Editing a minibinder against a Weeksellaceae alpha/beta hydrolase

The target is an alpha/beta hydrolase domain protein from Weeksellaceae, possibly just one domain of it: MKKKLLWILILGLIIISCKQRKTEMKEKIIKTNGIELCTESFGNKKNPAILLVAGATVSMLYWDTEFCQQLSEKGFFVIRYDNRDVGKSTNYEPGSTPYDIVDLTNDAISILDGYKIDKAHFVGISLGGLISQIASIKFADRVNSLTLMSSGPWGDSDPTIPEMDTSILDFHSKAGTVNWTNEDSVVTI

The starting minibinder: MSEDDFKIEEIEVDVDGKKRRVKVATLKKDGRLVVIINMPPYDSNDMILILPTSDGKFVAIRLKR

Structure prediction before any mutation:
Amino acid sequence: MKKKLLWILILGLIIISCKQRKTEMKEKIIKTNGIELCTESFGNKKNPAILLVAGATVSMLYWDTEFCQQLSEKGFFVIRYDNRDVGKSTNYEPGSTPYDIVDLTNDAISILDGYKIDKAHFVGISLGGLISQIASIKFADRVNSLTLMSSGPWGDSDPTIPEMDTSILDFHSKAGTVNWTNEDSVVTI
Amino acid sequence: MSEDDFKIEEIEVDVDGKKRRVKVATLKKDGRLVVIINMPPYDSNDMILILPTSDGKFVAIRLKR
Repeated sequence: MKKKLLWILILGLIIISCKQRKTEMKEKIIKTNGIELCTESFGNKKNPAILLVAGATVSMLYWDTEFCQQLSEKGFFVIRYDNRDVGKSTNYEPGSTPYDIVDLTNDAISILDGYKIDKAHFVGISLGGLISQIASIKFADRVNSLTLMSSGPWGDSDPTIPEMDTSILDFHSKAGTVNWTNEDSVVTI
Repeated sequence: MSEDDFKIEEIEVDVDGKKRRVKVATLKKDGRLVVIINMPPYDSNDMILILPTSDGKFVAIRLKR
């Protein structure tokens, strides 16, 4: 009798734990700019939105499912997506890239439009950080905040890229002088 | 840029049930919070993502890589 009760309690704990770990992923295809963008969302749409922007050639799965679920459980509506030429989004012929970084930025904004979201927190890694910074300049009213991961300012490169705001350039310069290393948290620039 | 627009501070966050101290660099532009730095080392398998919340606090979450 006591063994049966113990097994029932163990099974009950396992079931509860499994249910607490799952926030359902929802797929949505956004049709915009003559292309299709595959997106996946987590959590309640009424929560503050986060747009996760991956780097070049990297699929949305860089932001793994457990990470997206944990973010949504902290009170965010989380969106990850495949850029052009990645995963289930529109792919072009090898060696053909009929778009630039401004187009990729417009794509990010179109995802917000497709979800009927006014503003989002942008979290970008590498190229996704550059996309997010350009969005904060061209579409400032759509961006709540920037979180930049392994990404810095652009230089005097492609003239089609908007000139970076001097306050953002100054921010990168000042942040670059900070000692980010700490025994309890390791962040280096 | 004014000094009120840029700030570096150490905050205490809860990451996986452990309290940790992290540095946060913030930039306000046009009266809103724009940038939060989370710049992990290139060779790190772990990083801590820090995001603002509407109550003026931060949430922290581990991204394992």

All structures and binding outcomes here are computed predictions, with no measurements behind them.

1. The first round is L33->R + N38->K. Binder L33 grazes target N144 and S145, while binder loop residue N38 shares a backbone hydrogen bond with target L148. With these edits, binding is expected to decrease relative to the start, which remains the current lead. The variant cannot be placed reliably. Positive charges may disturb the neighboring strand pairing, but either edit could be responsible.

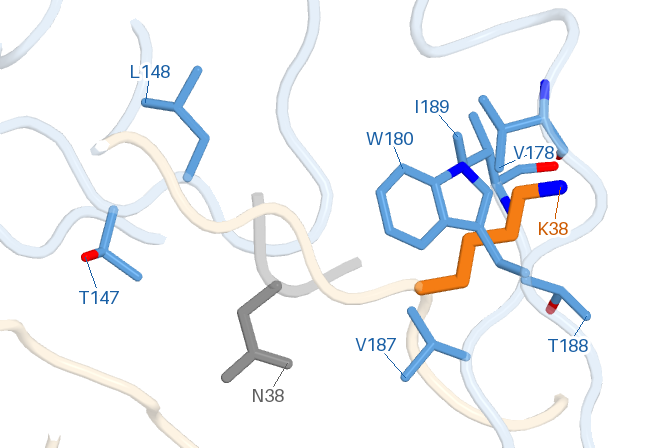
N38->K on the earlier pose, with the old side chain gray, the new one orange, and target residues including T147, L148 and W180 blue. Here and below, any dashes link polar atoms that lie close in one sampled model; only those that persist from model to model count as bonds in the text.

2. I50->L changes a residue in binder strand 4 that only brushes target T147. The short version: likely worse binding. No dependable complex emerges, and so faint a contact does not explain the loss. Isoleucine may support the binder's own sheet.

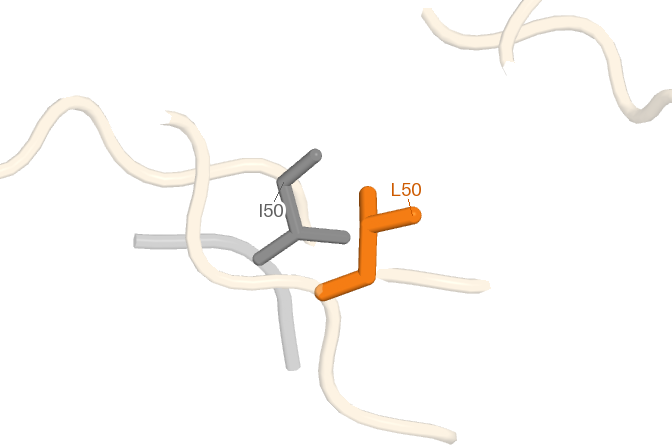
I50->L, with no target residue near enough to draw.

3. Next is V34->W + L49->Y. Binder V34 pairs its backbone with target L146, and binder L49, in strand 4, rests against target F67, L71, V123 and T147. Predicted binding worsens sharply. The binding mode becomes uncertain, perhaps because one or both aromatic side chains are too bulky.

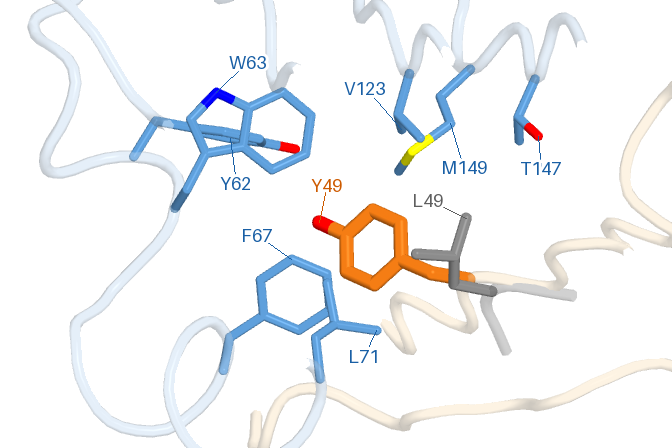
L49->Y among target F67, L71, V123, T147 and M149.

4. I50->Q puts a polar amide at the binder position that skims target T147. Assuming the binder acquires it, the complex is predicted to be less stable. There is no trustworthy placement to inspect. Since leucine also loses, hydrophobicity alone is probably not enough here.

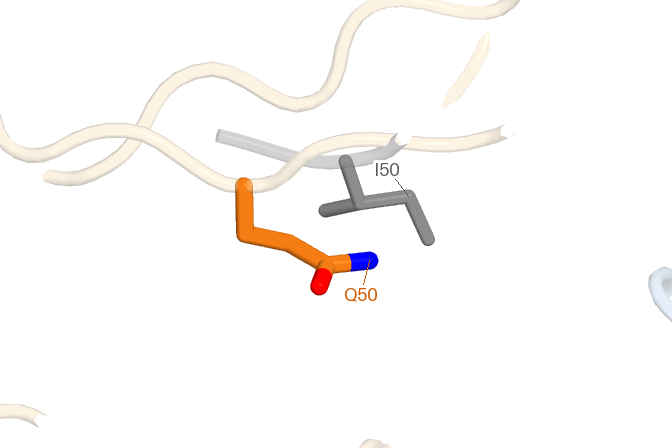
I50->Q, with no target residue within drawing range.

5. In L51->I + I61->V, binder L51 (strand 4) starts against target I50, and binder I61 (strand 5) against the target helix at F67, Q70, L71 and K74. The computed binding call is a gain, and both edits enter the current lead. Binder I51 now also reaches target F76, H121 and V123, while V61 keeps the same helix partners. Elsewhere, binder I8 and Y42 pick up target W180 and N182, respectively. Fuller hydrophobic packing is a plausible reason, though neither edit is tested alone.

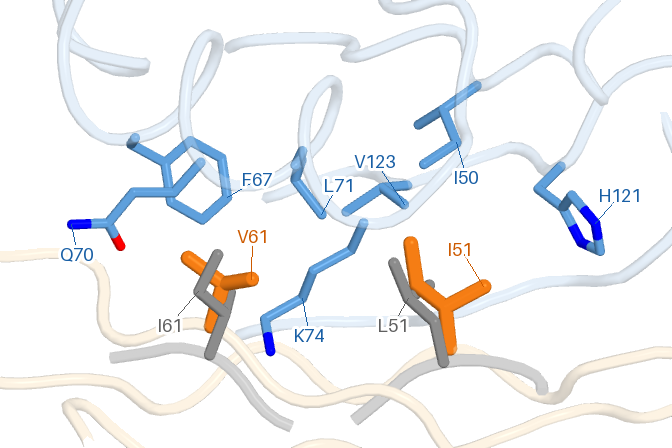
L51->I + I61->V with target I50, F67, L71, K74, H121 and V123.

6. D16->N + P52->D alters binder loop residue D16, which grazes target Q70, and strand 4 residue P52, which sits against target S145. Under these edits, predicted affinity moves steeply downward. The complex is unresolved. Replacing a rigid proline with a charge may unsettle the strand, but D16->N could contribute too.

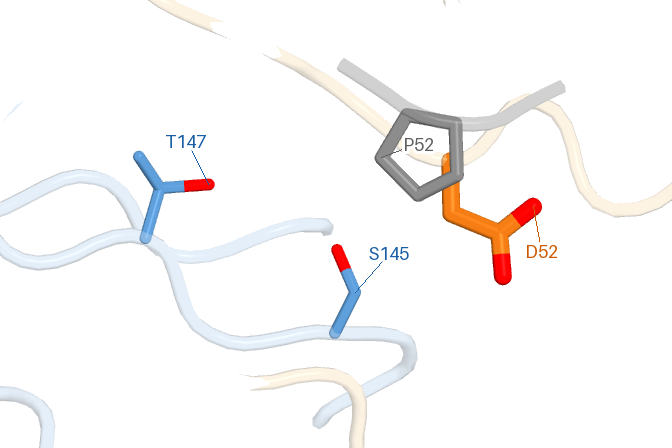
P52->D beside target S145 and T147.

7. This round tries K23->Y + V59->F. Binder K23 (strand 2) hydrogen-bonds to the target N179 backbone and leans on W180, while binder V59 (strand 5) meets target K74 and F76. Binding is expected to decrease greatly relative to the current lead. Without a reliable structure, a lost hydrogen bond and crowding by phenylalanine are only candidate explanations.

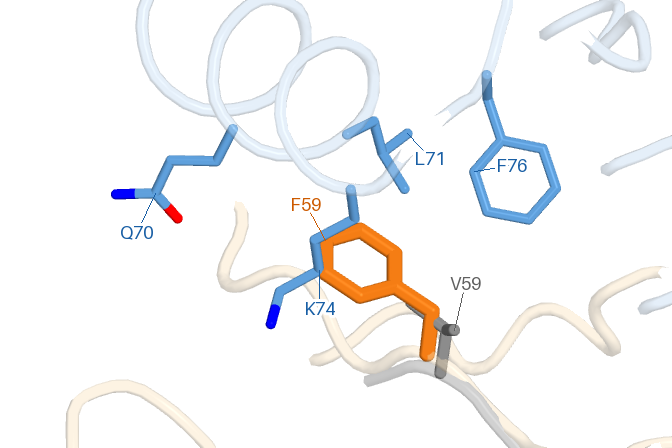
V59->F on the earlier pose, near target Q70, L71, K74 and F76.

8. L27->H replaces a binder strand 2 leucine lying against target S167, I168 and F171. In short, binding is likely worse. The histidine finds no lasting partner, and the binder shifts. Its M39 and P52 gain target S150 and H121, but its M1, F6 and I8 lose target S167, K174 and V178. Histidine is probably too polar for that largely greasy patch.

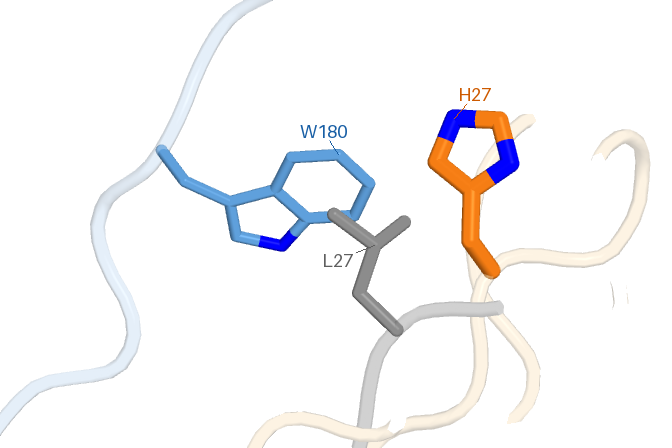
L27->H near target W180, with the old binder laid onto the new pose.

9. E3->L + N38->I changes two binder loop residues: E3 has no persistent target contact, and N38 bonds to the target L148 backbone and touches M149. Modelled binding improves, so both edits carry forward. Binder L3 stays unengaged, whereas I38 keeps the old interactions and adds target T147. As the pose shifts, binder I37 gains packing against target L148, and binder M1 and F6 lose contacts. A hydrophobic side chain plausibly suits the neighboring methionine, though the two edits are not separated.

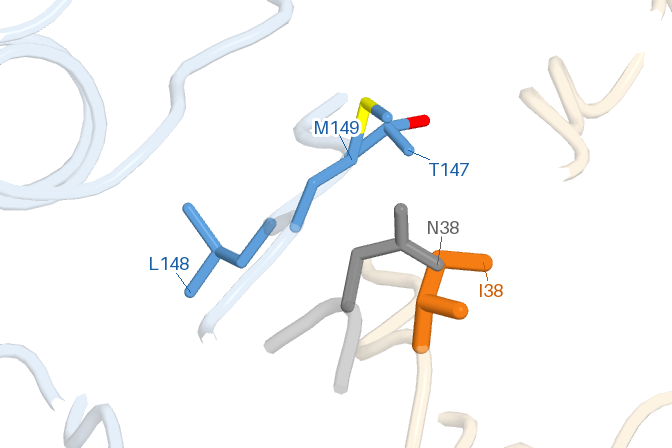
N38->I alongside target T147, L148 and M149.

10. Next comes I50->V + R62->H. Binder I50 now hydrogen-bonds through its backbone to target T147, and binder R62 (strand 5) brushes target F67 and Q70. With both edits, the complex is predicted to be less stable. Those interactions survive a shift that brings binder F6 onto target L169, so the contacts do not explain the loss.

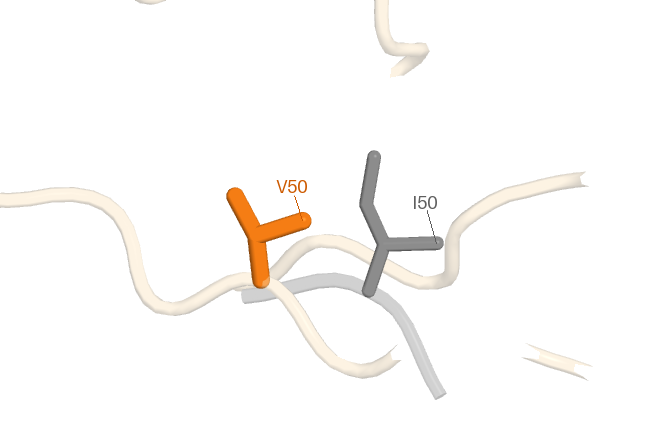
I50->V, with no target residue close enough to show.

11. In M1->Y + L49->F, the binder's terminal M1 starts against target T188, and its L49 against target F67, L71, V123 and T147. The computed call is a large loss. The binder moves, and its Y1 hydrogen-bonds to target S136, while F49 trades target L71 and T147 for W63 and M149. As in round 3, a ring at 49 may be too big, but again a second edit clouds the reading.

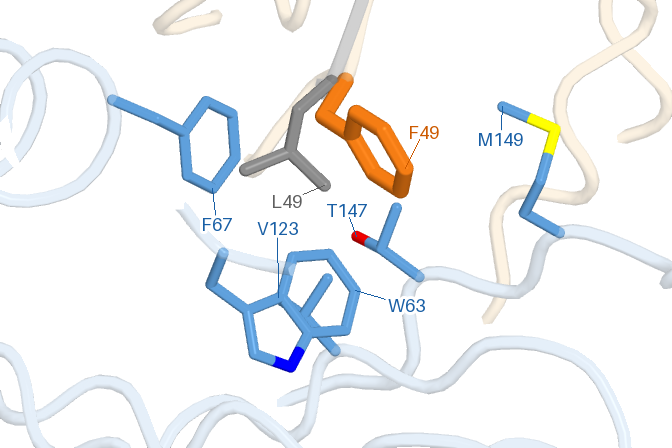
L49->F with target W63, F67, V123 and M149, the old binder laid onto the new pose.

12. L33->P alters a binder strand 3 residue in light contact with target S145. Under this edit, predicted affinity moves far downward. In the shifted complex, binder P33 makes a backbone hydrogen bond with target L146 and binder R65 gains target Y62, but binder I37 loses its packing against target L148. Proline lacks a backbone NH and restricts the chain's shape, so it probably distorts the pairing strand.

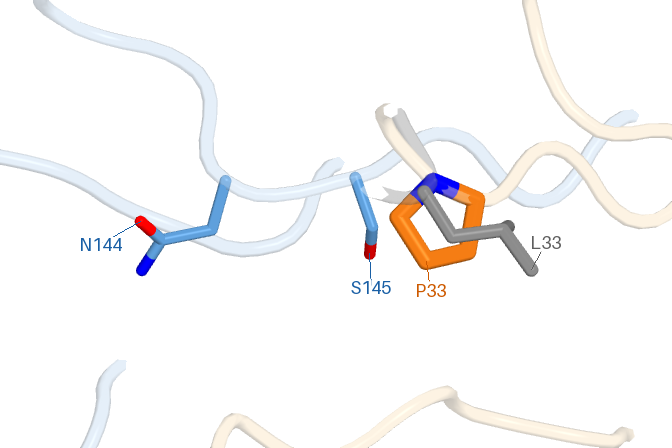
L33->P near target N144 and S145, with the old binder laid onto the new pose.

13. K29->L removes a charge from binder strand 2, at a position with no stable target contact in the current lead. Binding is expected to decrease. Leucine finds no partner either, the pose changes, and binder I37 stops packing against target L148. Contacts at the edited site offer no explanation.

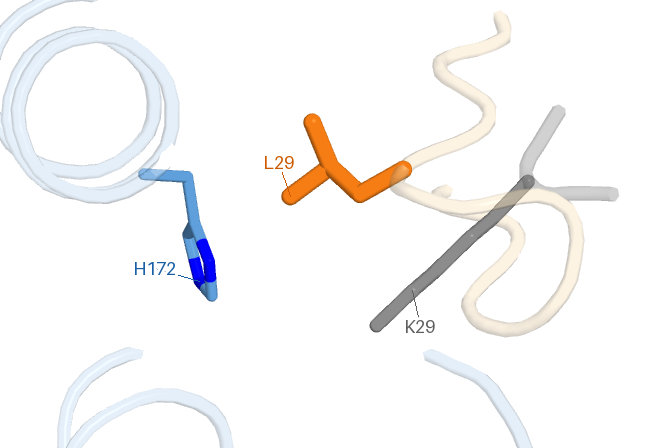
K29->L near target H172, with the old binder overlaid on the new pose.

14. L27->S + L49->R replaces binder L27, now only skimming target V187, and binder L49, still against target F67, L71, V123 and T147. The short version: likely much worse binding. No convincing arrangement is found. Burying a long, charged arginine in that mostly nonpolar patch is a probable cost, though the serine may also hurt.

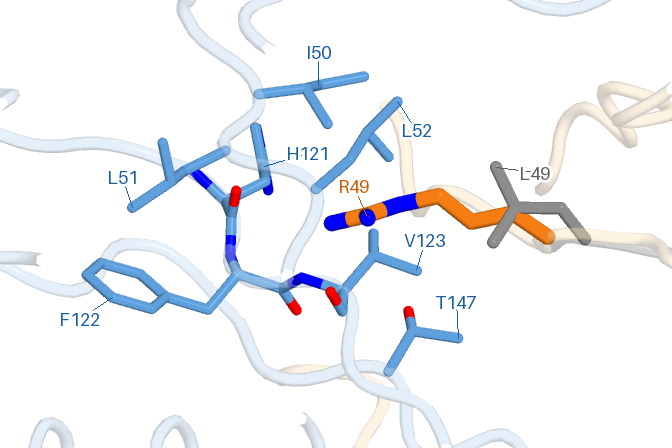
L49->R on the earlier pose, among target I50, H121, V123 and T147.

15. I38->N + Y42->F edits one binder loop. Its I38 contacts target T147 and M149 and pairs with L148, and its Y42 hydrogen-bonds to the target S150 backbone. Predicted binding worsens. After a shift, binder N38 merely grazes target S150 and W154, and F42 has no lasting contact, although binder A25 and R65 gain target W154 and Y62. Losing either the isoleucine's packing or the tyrosine's hydroxyl could account for it.

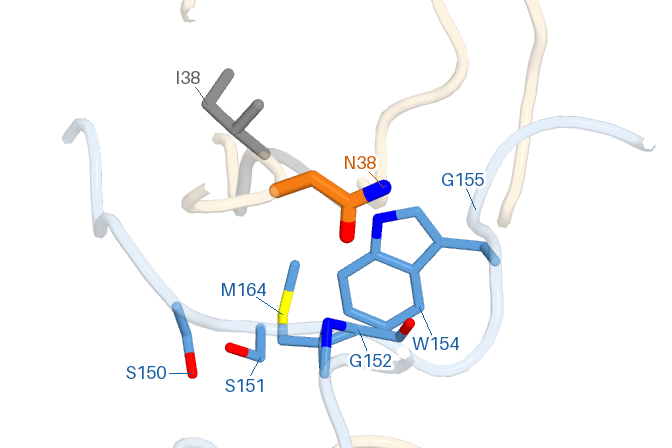
I38->N near target S150, S151 and W154, with the old binder laid onto the new pose.

16. L49->V shortens the binder side chain facing target F67, L71, V123 and T147. Assuming the binder acquires it, the complex is predicted to be more stable, and this becomes the current lead. In an adjusted pose, V49 sits against target F67 and M149. This single edit isolates the position: a compact, beta-branched residue probably favors the strand and lets the sheet settle more comfortably.

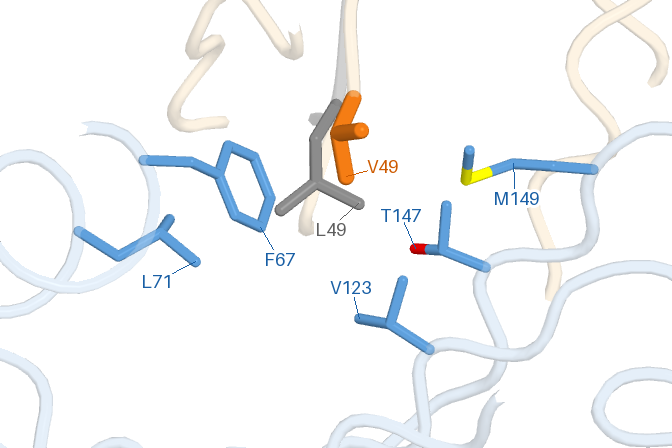
L49->V among target F67, L71, V123, T147 and M149.

17. R32->A + V61->A trims binder R32 (strand 3), which hydrogen-bonds to the target N144 backbone, and binder V61, which lies against target F67, Q70, L71 and K74. The predicted call is a loss. A32 only brushes target V143 and N144, and A61 no longer reaches target K74. The shifted binder gains backbone hydrogen bonds from its A60, R62 and K64 to target K74, Q70 and D64, which apparently do not make up for the trimmed side chains.

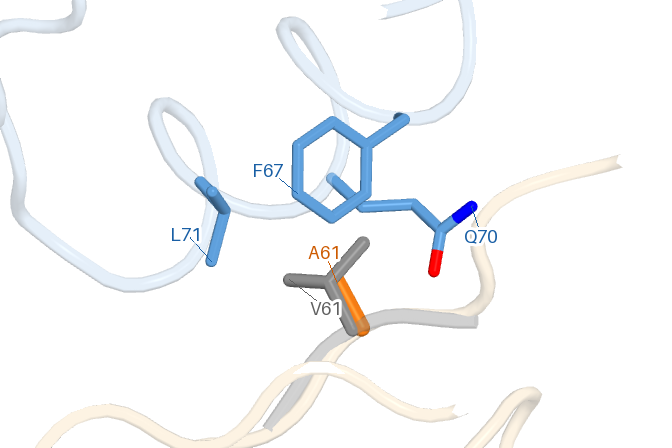
V61->A beside target F67, Q70 and L71, with the old binder laid onto the new pose.

18. In R32->I + V49->T, binder R32 starts bonded to the target N144 backbone, and binder V49 against target F67 and M149. Under these edits, modelled affinity moves upward, and both are kept. I32 nestles among target S136, A140, V143 and S145, while T49 adds target L71. The strand pairing also slips: binder L33 and V35 replace V34 and I36 as backbone partners of target L146. The new packing and register may both help, but neither edit can be credited alone.

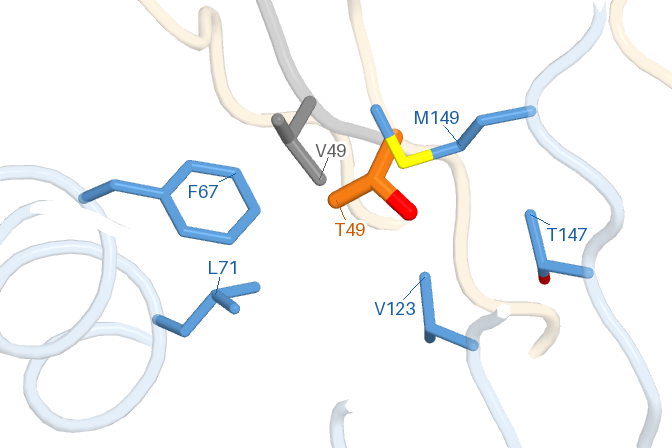
V49->T with target F67, L71, V123, T147 and M149.

The best design overall, predicted to bind far better than the start, carries E3->L + R32->I + N38->I + L49->T + L51->I + I61->V: MSLDDFKIEEIEVDVDGKKRRVKVATLKKDGILVVIIIMPPYDSNDMITIIPTSDGKFVAVRLKR

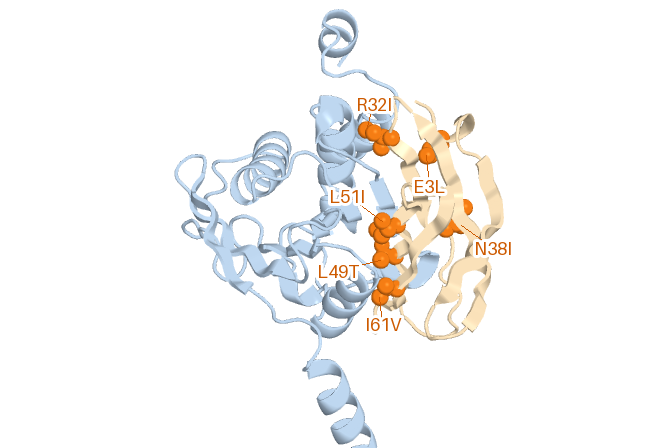
The final complex, with the target pale blue, the binder pale orange, and side chains that differ from the start as orange spheres.

The predictions favor a binder strand that pairs with the target backbone, supported by a mostly hydrophobic sheet face. In the confidently modelled final interface, binder L33, V35 and I37 make backbone hydrogen bonds along target L146 and L148, whose side chains meet binder V34 and I36. A branched hydrophobe at binder 32 covers target A140 and V143, and binder M47 covers target M149 and S151.

On the neighboring strands, the favored side chains are compact and beta-branched: valine or threonine at binder 49 facing target F67 and M149, isoleucine at 51 facing target I50, F76 and H121, and valines at 59 and 61 along the target stretch from F67 to F76. Binder L63 and R65 extend the interface to target Y62. Binder L3 and I38 are retained, but neither is among the final contacts.

The predictions argue against proline at binder 33, histidine at 27, leucine at 29 and the tested replacements for binder I50. With less certainty, because these edits come in pairs, they also disfavor aromatic rings at 34, 49 and 59, new charges at 33, 38, 49 and 52, and trimming 32 and 61 to alanine.